Designing a minibinder against a DinB family protein

How can a small helical protein grip a surface made largely of loops, where charged side chains lie among nonpolar ones? Covering a charge costs it water, while leaving a greasy patch exposed wastes potential contact. A site on a DinB family protein from Acidobacteriaceae poses this problem for an 80-residue minibinder. Every structure and binding outcome here is computed, and none is measured.

Target sequence: MTLAERLLPELEQQLANTRKVLHEVPDGRNDFAPHEKSMPLTRLAGHTAELVGFATLHLTVPSINMGTPEDPRKILRMGLKADLLTEFEGMAARLVETLKATSDAAFDEEYTLLRQGNVVIRTTRYGAYRTLFLDHMIHHRAQLGVYLRLMGEKVPATFGPSADEK

Starting binder: GPGYLERLQALLDALEAAVQNDKLSPEFLEAIKQGLDAVAEEVAADPDVTDEEREALEAVQRYYDIVADGFEEGDDFAQQ

The two are predicted to dock like this:
């Protein structure tokens, strides 16, 4: 089996879990934050979703030079949850297609993340996919779960049951 | 329309200069955002907007979002 074939079930499961959590985010609370140093909900939800779009870039371009006009990333802030979910589904579909088309050799290619010309991370495309996307999305999705609890919303089951979903 | 491309170019040039010279501040970013929002509002109401003008607005807005996100990176939730 190719690496893409091994990764695809995990990707689909984690996208489904992220969809469940995003679905529970309420409209009208975009300024909510648990602390003044924390992201507001509008940015945390947007950031969780945008990582899916970044993952397609990690698999298809050799580098991203952050903070330049050539930076191809689309930064998201949630307005309405419905619009964020529409963006998320489009990015998720593109990522699934891209993953299926990514050869084992492509996964071994070097990927470089720069900030204003200075190397921040040099890794493989696999390393970028794993850490900058998948682990990162799960990390922020877990933070969203805490925001949901603090706002009194349902916290869906993702890696096992929650108090709200058995 | 009413100088959209010139206004957008001025905003882009100001953003690039501030990034290159490490002169970003909350006050500067707010001023750029206000300028971009003014153009966006006028473009939305203008039936004669060209595709070039619309594309330029979107490009400068995207770059602003990238610059602002990098500047406003939070302690606990920074992406990279």

Target residues are labelled as such, and all others belong to the binder. Each round is compared with the running best.

Round 1, p.Phe77Glu, leaves predicted binding about the same. In the binder's tail loop, Phe77 rests against target Met39, whereas glutamate only grazes target His136. The ring seems to contribute little in this setting, and the start remains the running best.

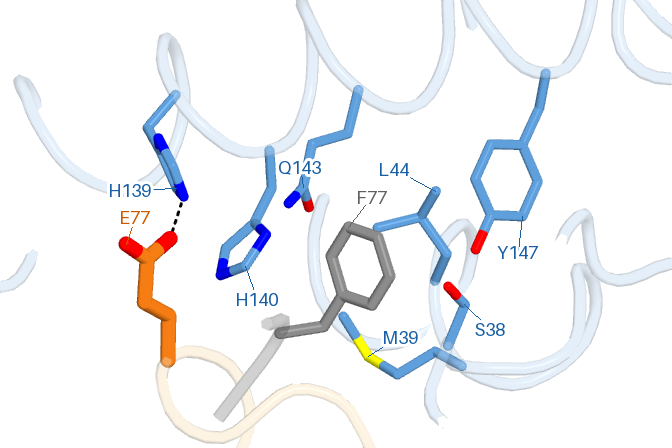
The edit p.Phe77Glu is shown with the old side chain gray, the new one orange and target residues, including Met39, His139 and His140, blue. Here and below, any dashes link polar atoms that lie close in one sampled model; some don't hold up in repeat predictions, and the text doesn't count them.

Round 2, p.Asp69Val, gives a better predicted binder and is carried forward. On helix 3, Asp69 forms a salt bridge with target Arg43 and touches target Ile75. Valine lies against both, and Ile66 now reaches target Ile75 too. Arginine has a hydrocarbon stem as well as a charge, so nonpolar contact plausibly repays the lost bridge.

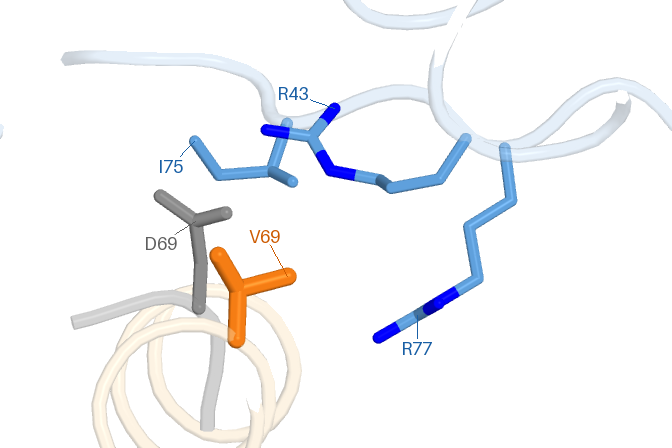
The edit p.Asp69Val appears with target Arg43, Ile75 and Arg77.

In round 3, p.Tyr63Thr/p.Ile66Trp/p.Gln80Ser is predicted to bind much more weakly. Beforehand, Tyr63 and Ile66 on helix 3 cover the target loop between Gly67 and Ile75, while the terminal Gln80 hardly engages. Afterwards the binder cannot be placed reliably, and no single edit can be blamed.

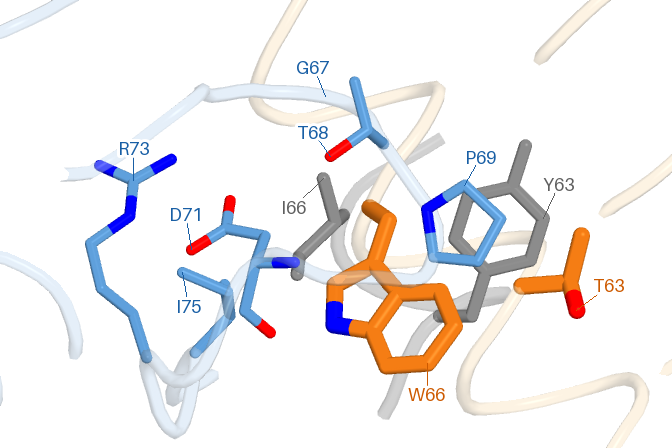
The edits p.Tyr63Thr/p.Ile66Trp are drawn with target Gly67, Thr68, Pro69, Asp71 and Ile75.

Round 4, p.Tyr63Ala, makes a far poorer predicted binder. It removes the ring lying against target Thr68 and Pro69, and again no dependable binding arrangement emerges. Aromatic rings stack well on proline, so Tyr63 is probably an anchor, whose loss could also account for round 3. Neither variant is kept.

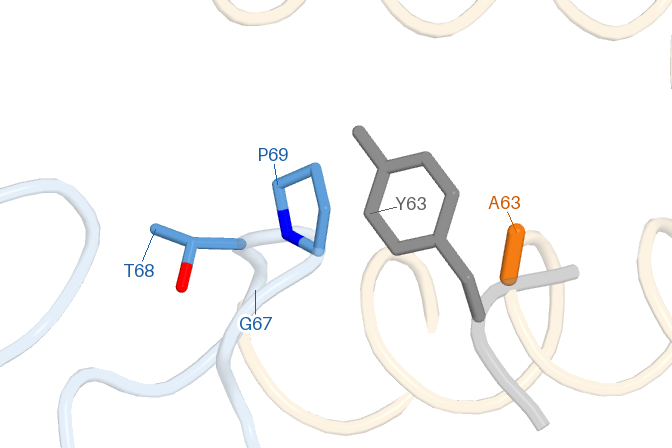
Target Gly67, Thr68 and Pro69 accompany p.Tyr63Ala.

In round 5, p.Gly70Glu is predicted to bind more tightly and becomes the running best. Glycine on helix 3 has no lasting partner, but glutamate forms salt bridges with target Arg73 and Arg115. Leu12 also gains target Pro69, while Ile66 leaves target Gly67. Charge pairing is the likely benefit, and replacing glycine may steady the helix.

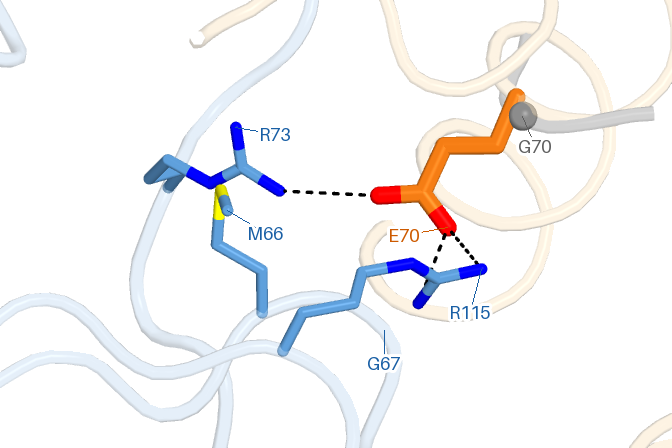
The edit p.Gly70Glu is shown with target Arg73 and Arg115.

Round 6, p.Glu16Val, makes no appreciable difference to predicted binding and is set aside. Either side chain reaches from helix 1 to target Pro69. Tyr63 gains a hydrogen bond to the backbone of target Gly67, but Leu12, Arg62 and Glu73 each lose contact, so the changes may cancel.

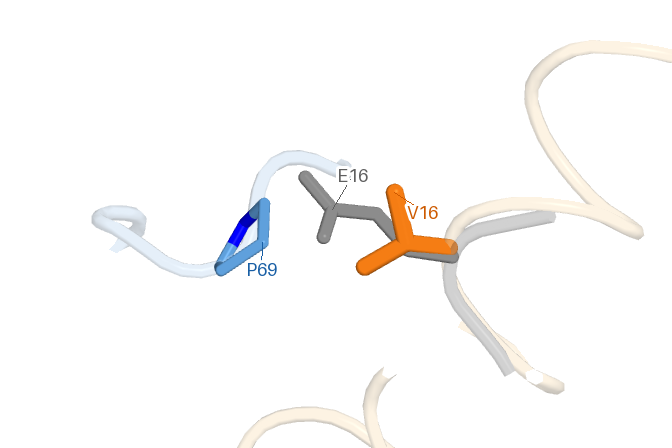
The edit p.Glu16Val appears beside target Pro69.

In round 7, p.Val69Trp is predicted to bind far more weakly, so valine stays. Tryptophan still meets target Arg43 and Ile75 and adds target His47, but Glu73 loses its salt bridge to target Arg43. The bulky ring probably disturbs that arginine. Touching more of the target need not mean fitting it better.

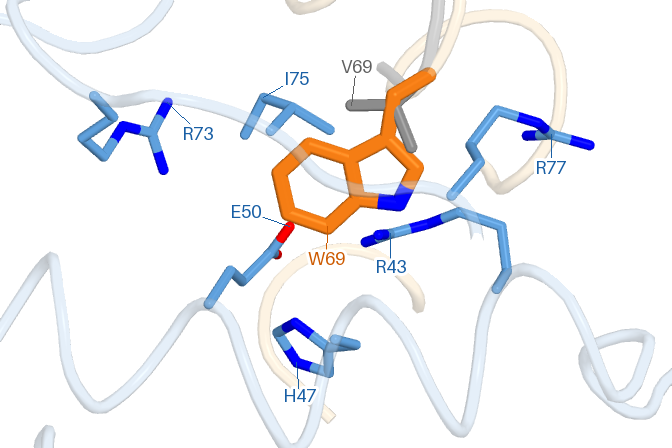
Target Arg43, His47 and Ile75 are drawn with p.Val69Trp.

Round 8, p.Glu16Val/p.Asp75Pro/p.Asp76Pro, yields a better predicted binder, and all three edits carry forward. The tail aspartates make little or no contact, whereas Pro75 settles against target Arg115 and Pro76 against target Met66. Phe77 gains target Ile121, although Glu70 loses its bridge to target Arg73. Val16 keeps the contact with target Pro69, and the Tyr63 hydrogen bond reappears. Since p.Glu16Val alone is neutral, the prolines plausibly contribute, perhaps by stiffening the tail, but this round cannot separate the edits.

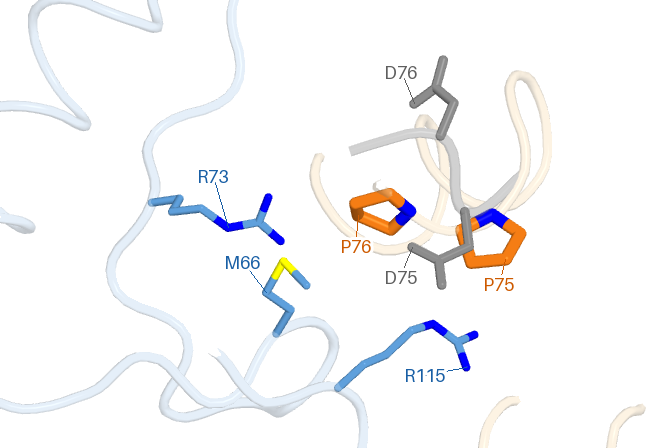
The edits p.Asp75Pro/p.Asp76Pro appear with target Met66, Arg73 and Arg115.

Round 9, p.Leu12Tyr, gives a poorer predicted binder and is dropped. Both side chains touch target Pro69 from helix 1. With tyrosine, however, Val16 loses that proline, Arg62 loses target Pro72 and Tyr63 loses its hydrogen bond. The larger ring seems to displace its neighbours.

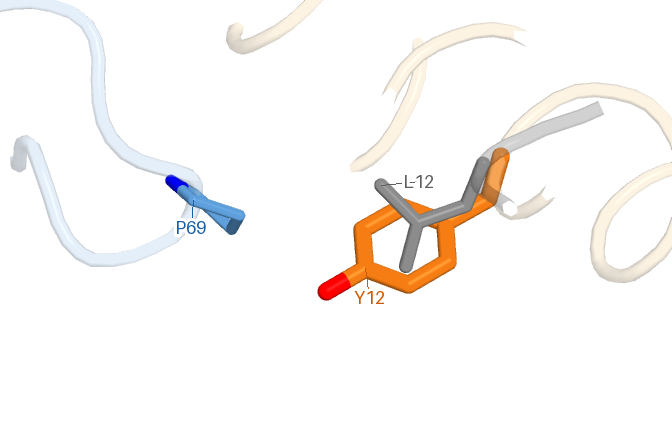
The edit p.Leu12Tyr is shown beside target Pro69.

In round 10, p.Glu70Lys is predicted to bind much more weakly. A salt bridge to target Arg115 gives way to a positive charge near target Arg73, and Pro75, Pro76 and Phe77 all lose contacts. Repulsion is the natural inference, consistent with round 5, and glutamate is retained.

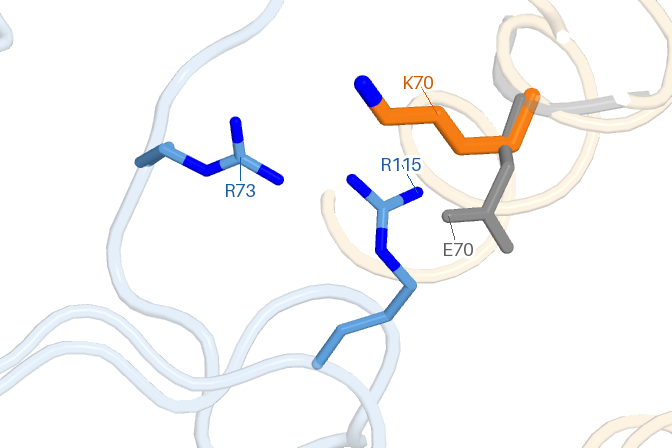
Target Arg73 and Arg115 accompany p.Glu70Lys.

Round 11, p.Ile66Tyr, produces a far poorer predicted binder and is discarded. Isoleucine sits against target Asp71 and Ile75. Tyrosine keeps the latter but trades the former for target Met66, Gly67 and Arg73. Its shape may suit this loop badly despite the wider reach.

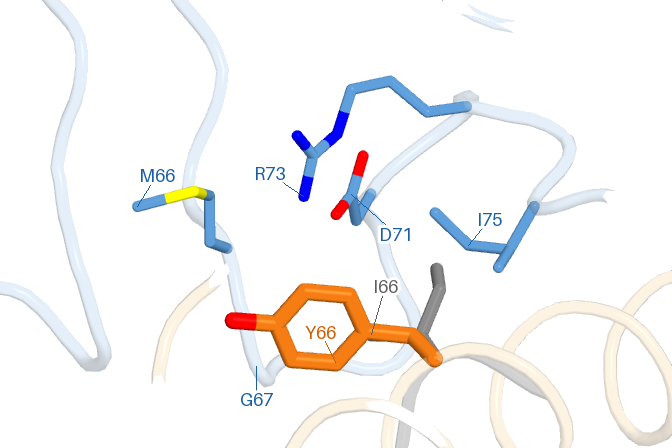
The edit p.Ile66Tyr appears among target Met66, Gly67, Asp71, Arg73 and Ile75.

In round 12, p.Glu72Leu is predicted to bind more weakly. Glu72 on helix 3 forms a salt bridge with target Arg77, which leucine merely brushes. Apparently no useful nonpolar contact replaces the charge pair, so glutamate stays.

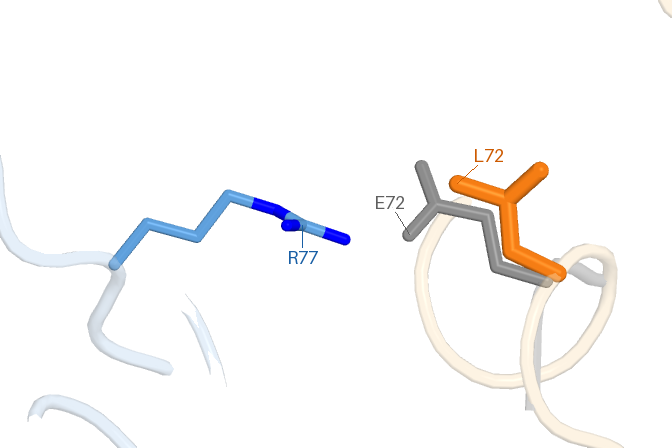
The edit p.Glu72Leu is drawn with target Arg77.

Round 13, p.Ile66Tyr/p.Glu73Tyr/p.Pro75Glu, gives a poorer predicted binder and is not kept. The binder shifts on the target. Tyr66 again lacks target Asp71, Tyr73 exchanges a salt bridge for contact with target Pro40, Arg43 and Arg77, and Glu75 pairs with target Arg115. Arg62 loses its hydrogen bond to the backbone of target Asp71. The setback is smaller than with p.Ile66Tyr alone, but the shift obscures why.

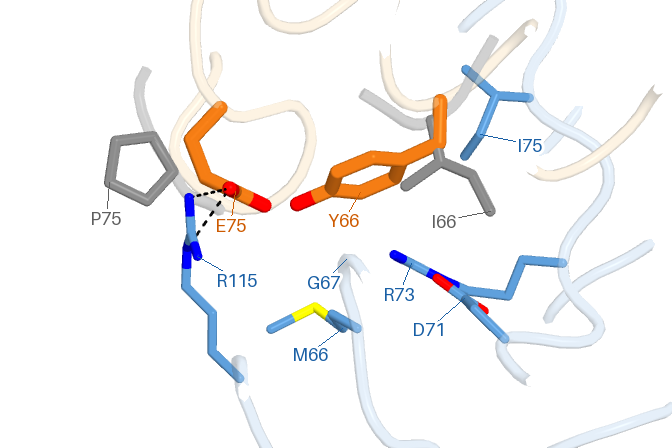
The edits p.Ile66Tyr/p.Pro75Glu appear with target Met66, Gly67, Ile75 and Arg115.

In round 14, p.Ile66Met is predicted to bind far more weakly, so isoleucine remains. Methionine retains target Asp71 and Ile75 and adds target Gly67, while Arg62 slips off target Pro72. These contacts do not explain so large a drop. Taken with tyrosine, it suggests a need for isoleucine's compact, branched shape.

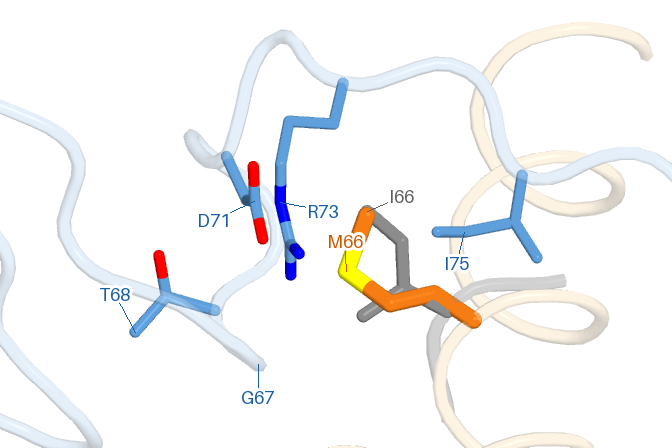
Target Gly67, Asp71 and Ile75 are shown with p.Ile66Met.

Round 15, p.Arg62Leu/p.Asp65Glu/p.Glu73Asp, makes a much poorer predicted binder and is dropped. On helix 3, Arg62 hydrogen-bonds to the backbone of target Asp71 and lies along target Pro72 and Arg73, whereas leucine scarcely reaches target Lys74. Glu65 gains a bridge to target Arg77 and Asp73 preserves the one to target Arg43, yet Leu12 and Val16 leave target Pro69. Losing arginine is a plausible cause, though untested alone.

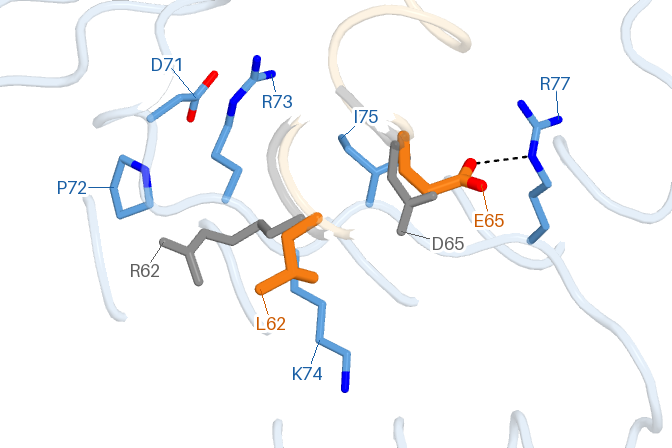
The edits p.Arg62Leu/p.Asp65Glu appear with target Asp71, Pro72, Arg73, Lys74 and Arg77.

In round 16, p.Pro75Asp is predicted to bind more weakly. Proline's contact with target Arg115 becomes a salt bridge, and Phe77 loses target Ile121. This reversion isolates a benefit of Pro75, which stays. Shaping the tail may matter more here than pairing charges.

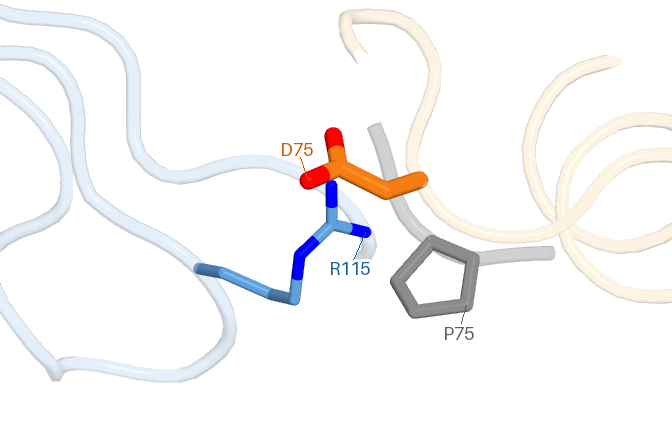
The edit p.Pro75Asp is drawn beside target Arg115.

Round 17, p.Glu72Lys, yields a poorer predicted binder and is set aside. The bridge to target Arg77 disappears, and lysine finds no stable partner. As with leucine, the missing negative charge is the likely cost.

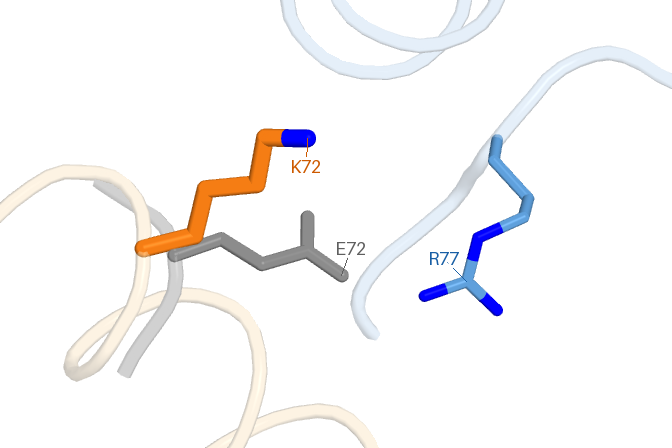
Target Arg77 is shown with p.Glu72Lys.

The overall best comes from round 8, carries p.Glu16Val/p.Asp69Val/p.Gly70Glu/p.Asp75Pro/p.Asp76Pro, and is predicted to bind far more tightly than the start, with a confidently modelled interface.

Final binder: GPGYLERLQALLDALVAAVQNDKLSPEFLEAIKQGLDAVAEEVAADPDVTDEEREALEAVQRYYDIVAVEFEEGPPFAQQ

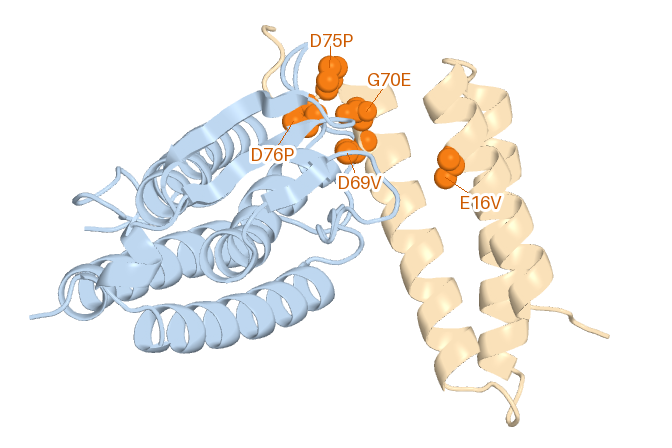
The whole final complex shows the target pale blue, the binder pale orange and the side chains that differ from the start as orange spheres.

The predictions favor a binder whose helix 3 closely fits the target loop from Gly67 to Ile75. That means an aromatic Tyr63 against target Pro69, flanked by Leu12 and a more tolerant position 16, with compact, branched side chains at Ile66 and Val69 against target Ile75. Arg62 probably helps by holding the loop's backbone. Around this core they favor acids facing arginines: Glu70 for target Arg115, Glu72 for target Arg77 and, less certainly, Glu73 for target Arg43. In the tail they favor Pro75, accompanied by Pro76 and by Phe77, which lies against target Met66, Leu113, Val120, Ile121 and Leu132. They argue against removing the ring at binder position 63, adding bulk at 12, 66 or 69, using flexible methionine at 66, and placing positive charge at 70 or 72. At 69 and 75, they prefer a well-fitting nonpolar side chain even to a salt bridge.